Scientist: An arginine in a long loop stands out at this site on a bacterial DUF2087 domain-containing protein, and an antibody Fv is modelled around it.

The target sequence is: MTAENQLVEESDTRFIKGYFREGPNGPLAFFPTKEKKRLAILRRLINRFDPQRTYTEKEVNEILAETFPDYAILRRNLVEYGFLDRYADGSCYWVKC

The starting Fv is: VH: QVQLVQSGAEVKKPGSSVKVSCKASGGTFDDSPVSWVRQAPGQGLEWMGWIFPDDGKTNYAQKFQGRVIITADESSNTAYMELNSLKSEDTAVYYCAKEEKIIINSDGDYTYIGLGIWGQGTMVTVSS VL: DIVLTQTPLSLPVSLGDQASISCRSSQSLLYNKEYNSLHWYLQKPGQSPKLLIYKASNRLSGVPDRFSGSGSGTDFTLKISRVEAEDLGVYFCSQDLEFPIYTFGAGTKLELK

The predicted pose of the binder on its target:
Amino acid sequence: MTAENQLVEESDTRFIKGYFREGPNGPLAFFPTKEKKRLAILRRLINRFDPQRTYTEKEVNEILAETFPDYAILRRNLVEYGFLDRYADGSCYWVKC
Amino acid sequence: QVQLVQSGAEVKKPGSSVKVSCKASGGTFDDSPVSWVRQAPGQGLEWMGWIFPDDGKTNYAQKFQGRVIITADESSNTAYMELNSLKSEDTAVYYCAKEEKIIINSDGDYTYIGLGIWGQGTMVTVSS
Amino acid sequence: DIVLTQTPLSLPVSLGDQASISCRSSQSLLYNKEYNSLHWYLQKPGQSPKLLIYKASNRLSGVPDRFSGSGSGTDFTLKISRVEAEDLGVYFCSQDLEFPIYTFGAGTKLELK
Repeated sequence: MTAENQLVEESDTRFIKGYFREGPNGPLAFFPTKEKKRLAILRRLINRFDPQRTYTEKEVNEILAETFPDYAILRRNLVEYGFLDRYADGSCYWVKC
Repeated sequence: QVQLVQSGAEVKKPGSSVKVSCKASGGTFDDSPVSWVRQAPGQGLEWMGWIFPDDGKTNYAQKFQGRVIITADESSNTAYMELNSLKSEDTAVYYCAKEEKIIINSDGDYTYIGLGIWGQGTMVTVSS
Repeated sequence: DIVLTQTPLSLPVSLGDQASISCRSSQSLLYNKEYNSLHWYLQKPGQSPKLLIYKASNRLSGVPDRFSGSGSGTDFTLKISRVEAEDLGVYFCSQDLEFPIYTFGAGTKLELK
């Protein structure tokens, strides 16, 4: 873990409590509009995925739906910001290293 | 301990607008939502909407959508509720409230337990 | 939308009586098979509401143990084992199952006979 990653994780810890009202492994209350806040949320959410496997879109949706009813916005943002990667047709997802 | 102090009572004419303030002190303001709840004389509590000051995100009850505007100013730790096109049935006490967080174990895990922190209320009277 | 129905709307008592207040929800308030997103408030005359019971059955710190909450799913009850003068006022149930949306019951006025 680099010094920059350590500082980012510390900033995220101060911030996330109001969004993850039942703890960082629990449900997300709402998905913010500001990019800095979105990134902090997504850094927490990616930890729910195993970097050693691939997922179907249905499997991704099921994991995210346990966190937030509008799971599609989370999935799109995880891909857009580079936390998940996928084939163009959405047939397979994986954690982006 | 966060305390919420609201602006004073107001008397308004039908068709006008009112803007009620809610100032937070003695705790954090911007890390949890501020809700607005009203109570007409002799009536129950009616949730109007909330704002998350940290992000500026709002959510409004359907009944008030289009008439209510909730804002926040992080620099002054103050939330505002503006209600437009006032009618006599808008006569009520208007409260701001925040959720209360509690620590649930020695590891520092937490939960939110409903609206535990309330302002003193602001009476708004709408009359000709 | 989730509707909360409280009964009775008025509950006359003598000091020392047991009191029982019901809150029924139009749909289950059980969140994630873990807890019920139902809370109880007391509003004394001229005061702001005060949270007493959270997640159906948990008393807030400082709330006397004569208050107890019970129920699950759609049916919830608040009981006061021995009513004291300070307990008089209006009791509201509320739900936040679909946070950030709250709804409240119409209230139950606990008053002296």

Colleague: Every structure and binding effect here is computed, not measured. Numbering runs sequentially along each chain, without an antibody scheme. Binder residues carry HC or LC, for heavy or light chain; the rest are the target's. Each variant is compared with the reference, the best design so far.

Scientist: Does HC T111E + LC Y35N bind more poorly than the reference, or not?

Colleague: It is predicted to bind more poorly. HC Thr111 and LC Tyr35 both hydrogen-bond to Glu22, and the tyrosine also rests against it. The variant has no reliable pose. Charge repulsion or the lost ring could be responsible.

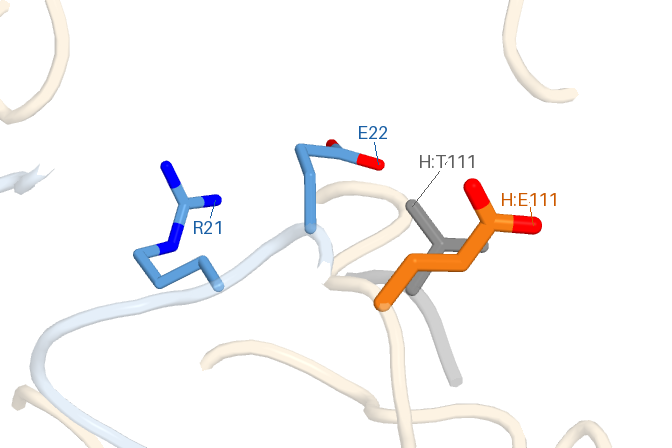
HC T111E near Arg21 and Glu22, laid onto the reference pose, with the old side chain gray, the new one orange and target residues blue. In every panel, a dashed line is a polar contact in that particular model; the text goes by what most predictions agree on, which may be fewer bonds.

Scientist: Does HC D54I do anything to binding?

Colleague: Not really, by prediction. HC Asp54, in CDR-H2, hydrogen-bonds to Tyr19 and forms a salt bridge with Lys37. Isoleucine's side chain can do neither, so those bonds may be dispensable, though its placement is uncertain.

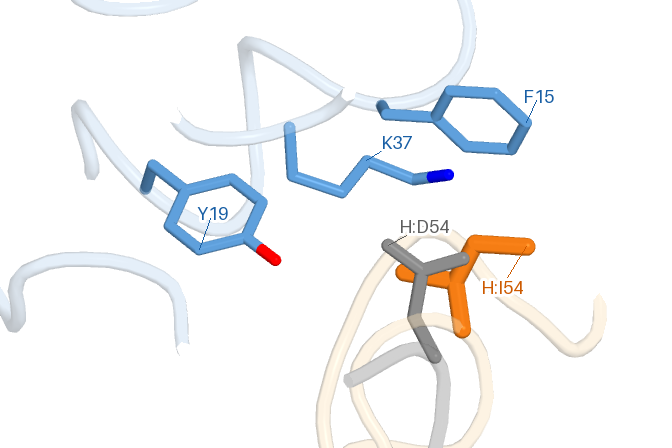
HC D54I with Phe15, Tyr19 and Lys37.

Scientist: Would HC Y110T + LC Y35L bind weaker or stronger?

Colleague: Weaker, the prediction says. HC Tyr110, in CDR-H3, lies against Lys17, Arg21 and Gly23 and bonds to the Phe20 backbone. Its ring goes along with LC Tyr35's hold on Glu22, and without a dependable pose neither can be singled out.

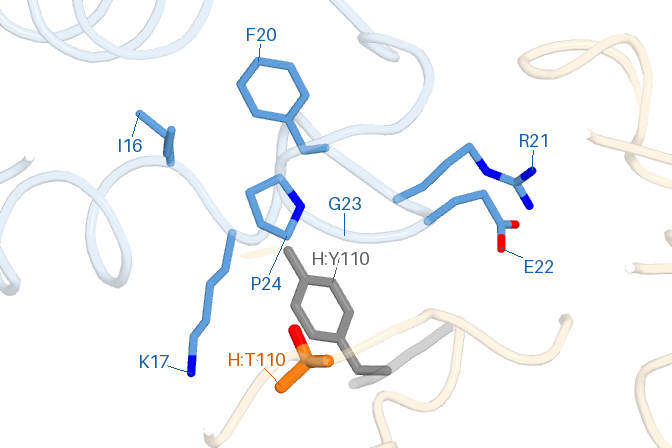
HC Y110T with Lys17, Phe20, Arg21 and Gly23.

Scientist: Would HC D54E + HC T111I tighten or loosen the grip?

Colleague: Neither is expected. Glutamate keeps the charge that pairs with Lys37, while isoleucine removes the hydroxyl that bonds to Glu22. The new contacts are unresolved, but that hydroxyl seems inessential.

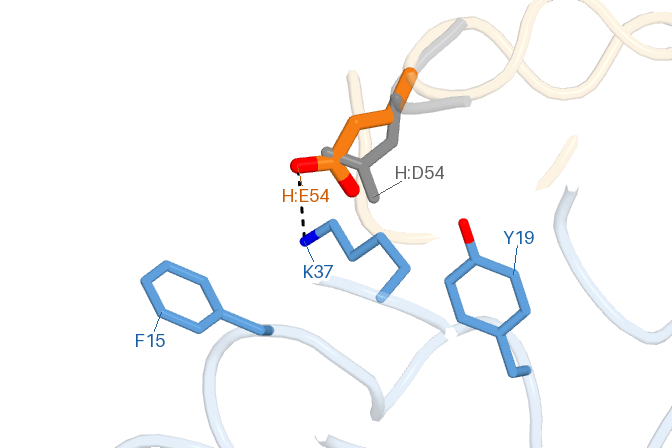
HC D54E with Phe15, Tyr19 and Lys37.

Scientist: Does LC F99R make the binder stick better?

Colleague: No, predicted binding is worse. LC Phe99, in CDR-L3, sits against Arg21 and Ala29. Arginine would swap that flat, nonpolar face for a positive charge beside Arg21, although no trustworthy pose confirms this.

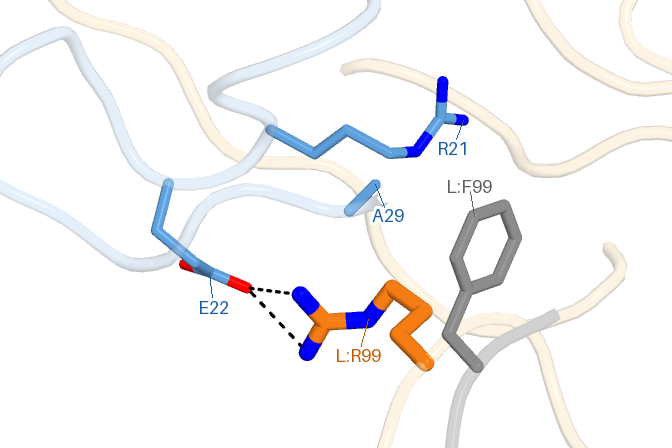
LC F99R with Arg21, Glu22 and Ala29.

Scientist: Is LC F99H a poorer binder than the reference, or not?

Colleague: It is modelled as poorer, again without a settled pose. Histidine keeps a ring, but a smaller, polar one. Both results suggest that Arg21 and Ala29 prefer a hydrophobic partner here.

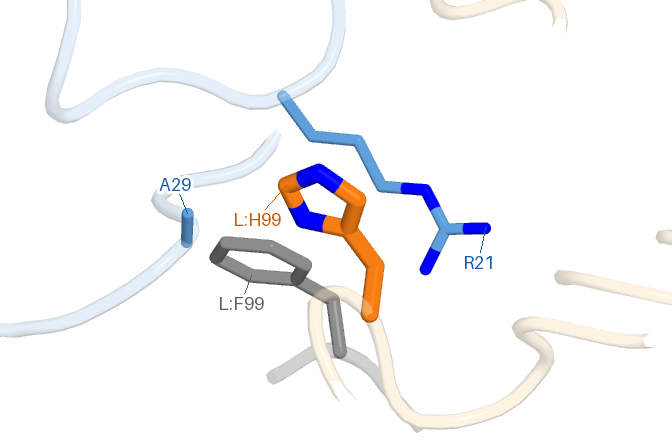
LC F99H with Arg21 and Ala29.

Scientist: Does HC F52L affect binding at all?

Colleague: Yes, it strengthens predicted binding and becomes the reference. In CDR-H2, leucine keeps phenylalanine's contacts with Tyr19 and Phe30 but leaves Gly18. HC Asp31 now bonds to the Gly18 backbone and HC Pro33 meets Phe30, while HC Lys57 leaves Phe30 and HC Glu99 loses its salt bridge with Arg21. The smaller side chain may let CDR-H1 settle closer.

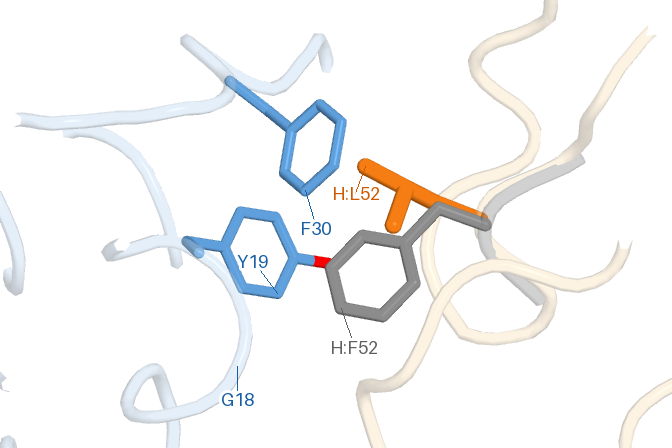
HC F52L with Gly18, Tyr19 and Phe30.

Scientist: Is HC K57Q weaker or stronger?

Colleague: Stronger, as computed, so it carries forward. Glutamine keeps lysine's hydrogen bond to the Phe31 backbone and adds contact with Thr33. HC Asp30 gains a salt bridge with Lys17, though HC Asp31 lets go of Gly18. A neutral amide may suit this lysine-rich stretch of the target better.

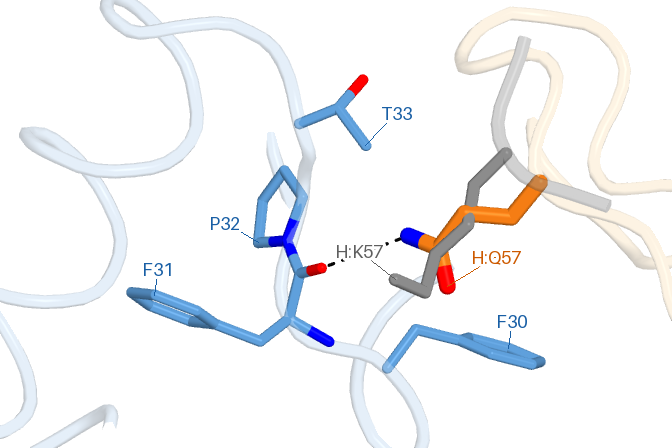
HC K57Q with Phe30, Phe31, Pro32 and Thr33.

Scientist: Does HC D54G + LC Y31L tighten or loosen the hold?

Colleague: Neither, in the model. Glycine keeps the backbone bond to Lys34 but loses Lys37 and Tyr19. HC Asp55 takes over the Tyr19 bond, which may compensate. In CDR-L1, leucine retains tyrosine's contact with Arg21 but not Pro27.

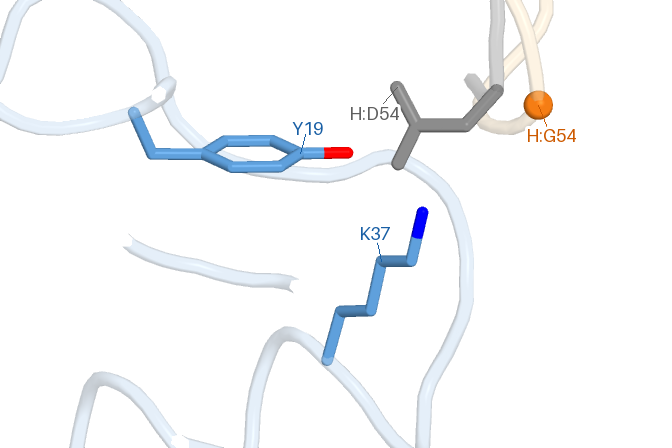
HC D54G with Tyr19 and Lys37.

Scientist: Does HC D55I improve binding?

Colleague: No, it is predicted to make it far worse. HC Asp55, in CDR-H2, hydrogen-bonds to both the side chain and backbone of Thr33. Isoleucine offers no polar group for that, and no clear pose emerges.

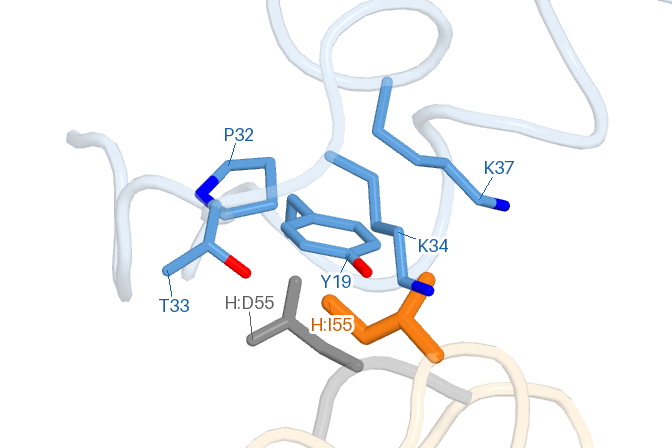
HC D55I with Pro32, Thr33 and Lys34.

Scientist: Does HC D55V + HC Y112S bind more poorly, or not?

Colleague: Predicted binding is comparable. Valine gives up Thr33 and leans on Lys34 and Lys37. In CDR-H3, serine still touches Arg21 and trades tyrosine's bond to the Gly18 backbone for one to the Arg21 backbone, while HC Glu99 regains its salt bridge. Valine's small size or the second substitution may offset the loss.

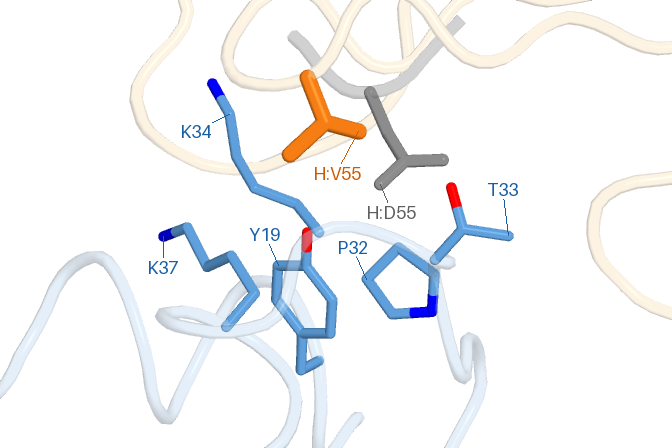
HC D55V with Thr33, Lys34 and Lys37.

Scientist: Does HC K101G make any difference?

Colleague: Yes, it weakens modelled binding. HC Lys101 only grazes Lys17 and Gly18, and glycine makes no lasting contact, so direct contacts explain little. Glycine may loosen CDR-H3: HC Tyr112 loses its Gly18 bond, although other contacts form.

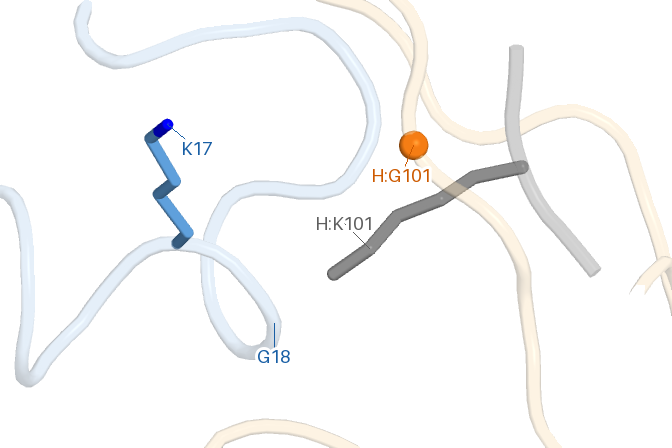
HC K101G with Lys17 and Gly18.

Scientist: Would HC D31N + LC N32R be weaker or stronger?

Colleague: Stronger by prediction, making it the new reference. HC Asp31 only brushes the target, whereas asparagine bonds to the Phe15 and Lys17 backbones and touches Tyr19, perhaps because its amide can donate hydrogen bonds. LC Asn32 has no stable contact, but the longer arginine reaches Pro27 and the Glu66 backbone. Framework HC Glu74 also pairs with Lys34, while HC Asp30 releases Lys17. Neither substitution can take sole credit.

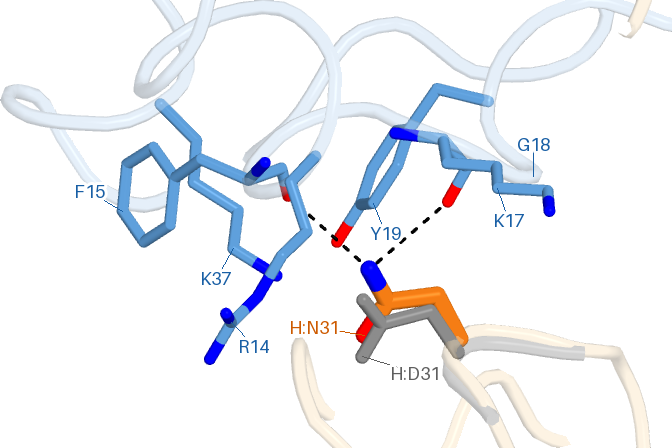
HC D31N with Phe15, Lys17, Gly18 and Tyr19.

Scientist: Would HC P33N tighten or loosen the grip?

Colleague: Loosen it greatly, the model says. Both residues touch Phe30, but HC Asn31 loses Tyr19 and HC Glu74 loses Lys34. Proline's rigid, nonpolar ring may hold CDR-H1 in shape while suiting the aromatic surface.

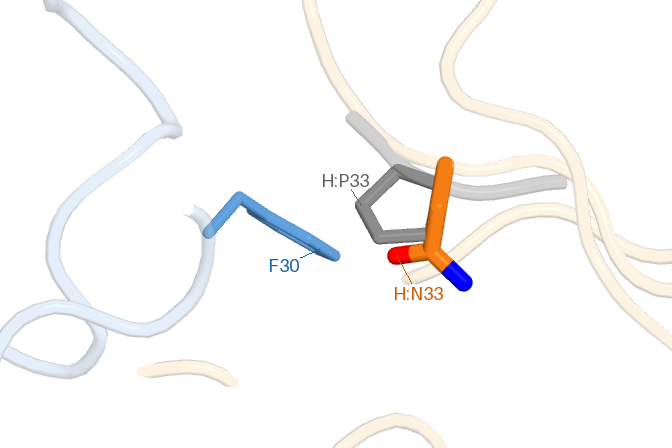
HC P33N with Phe30.

Scientist: Does HC Q57Y + LC Y31F stick better?

Colleague: No, it is expected to bind far worse. HC Tyr57 touches Phe30 and Thr33 but lacks glutamine's bond to the Phe31 backbone, and HC Asn31 loses its Lys17 bond. LC Phe31 keeps tyrosine's contacts with Arg21 and Pro27. That points toward the HC substitution, without isolating it.

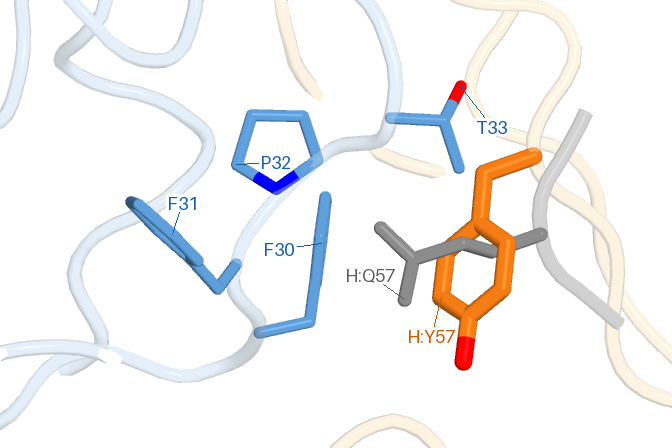
HC Q57Y with Phe30, Phe31 and Thr33.

Scientist: Is HC Y110V poorer than the reference, or not?

Colleague: Poorer, as predicted. Tyrosine spans Lys17, Gly18, Phe20 and Gly23 and bonds to the loop's backbone at several points. Valine keeps only the main-chain bond with Gly23. HC Asp109 gains a salt bridge with Lys17, apparently too little to replace the ring and hydroxyl.

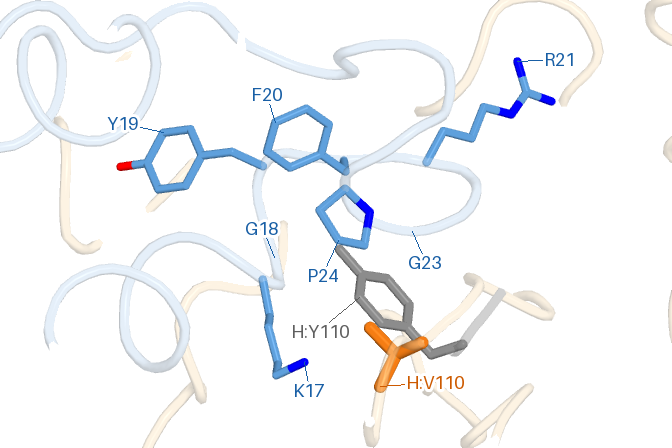
HC Y110V with Lys17, Gly18, Phe20 and Gly23.

Scientist: Does HC D55L do anything to binding?

Colleague: Yes, predicted binding weakens sharply, and the pose is uncertain. Aspartate nestles against Pro32 and bonds to Thr33. Like isoleucine, leucine may be too bulky to make up for losing those bonds.

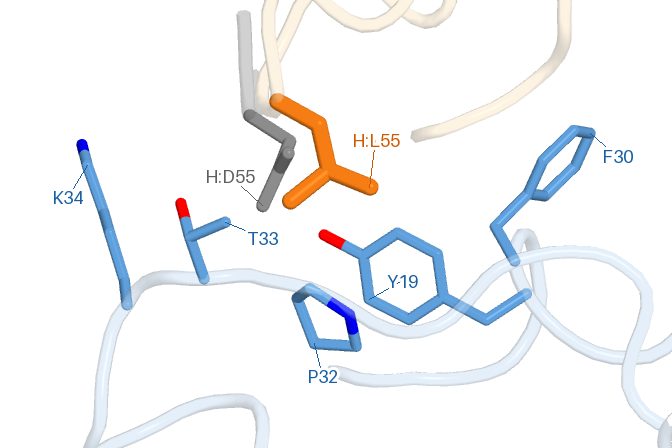
HC D55L with Pro32, Thr33 and Lys34.

Scientist: Would LC Y31R bind weaker or stronger?

Colleague: Much weaker, by computation. Arginine forms a salt bridge with Glu22 but abandons tyrosine's packing against Arg21 and Pro27, and HC Asn31 and HC Tyr110 each lose a bond to the target backbone. Since leucine is tolerated in a paired variant, an uncharged surface beside Arg21 may matter more than the ring itself.

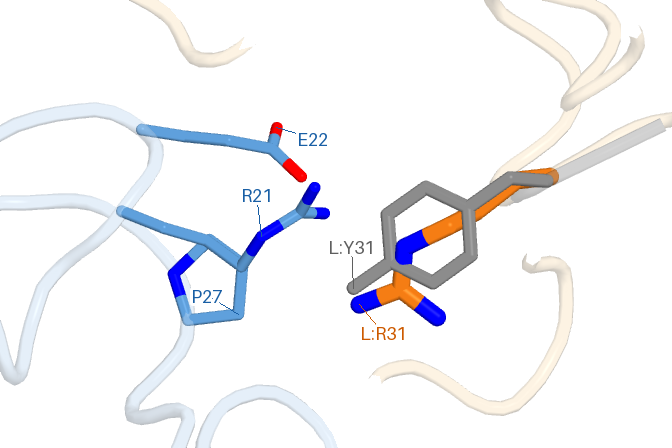
LC Y31R with Arg21, Glu22 and Pro27.

Scientist: Which design comes out best?

Colleague: The one carrying HC D31N + HC F52L + HC K57Q + LC N32R. It is predicted to bind far better than the start, with moderate confidence in its interface.

Its sequence is: VH: QVQLVQSGAEVKKPGSSVKVSCKASGGTFDNSPVSWVRQAPGQGLEWMGWILPDDGQTNYAQKFQGRVIITADESSNTAYMELNSLKSEDTAVYYCAKEEKIIINSDGDYTYIGLGIWGQGTMVTVSS VL: DIVLTQTPLSLPVSLGDQASISCRSSQSLLYRKEYNSLHWYLQKPGQSPKLLIYKASNRLSGVPDRFSGSGSGTDFTLKISRVEAEDLGVYFCSQDLEFPIYTFGAGTKLELK

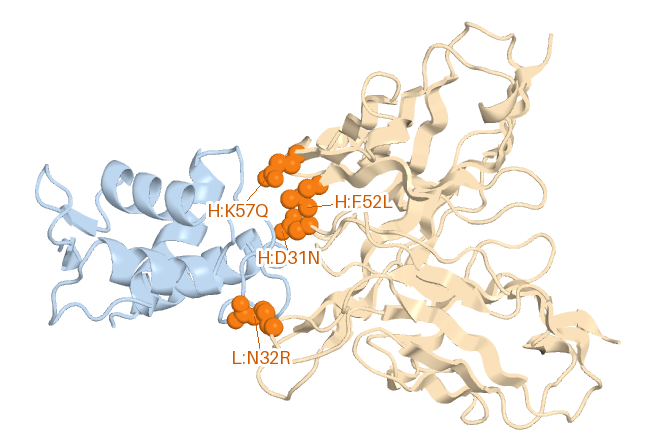
The final complex, with the target pale blue, the binder pale orange and side chains that differ from the start as orange spheres.

Scientist: What does this target want from a binder?

Colleague: The predictions favor nonpolar packing combined with hydrogen bonds to its exposed backbone. Around Arg21, that means a hydrophobic ring at LC 99, an uncharged residue such as tyrosine at LC 31, and HC Tyr110 lying along the loop. Tyr19 and Phe30 suit HC Leu52, with HC Pro33 beside Phe30. HC Asp55 and HC Gln57 supply the polar groups for Thr33 and Phe31, and HC Asn31 with LC Arg32 extends the interface as a pair. LC Tyr35 seems worth keeping at Glu22, though it is never changed alone, while HC 54 tolerates very different side chains.

The predictions argue against arginine at LC 31 or LC 99, bulky aliphatic residues at HC 55, a small side chain at HC 110, and substitutions that may loosen the loops, such as HC P33N and HC K101G.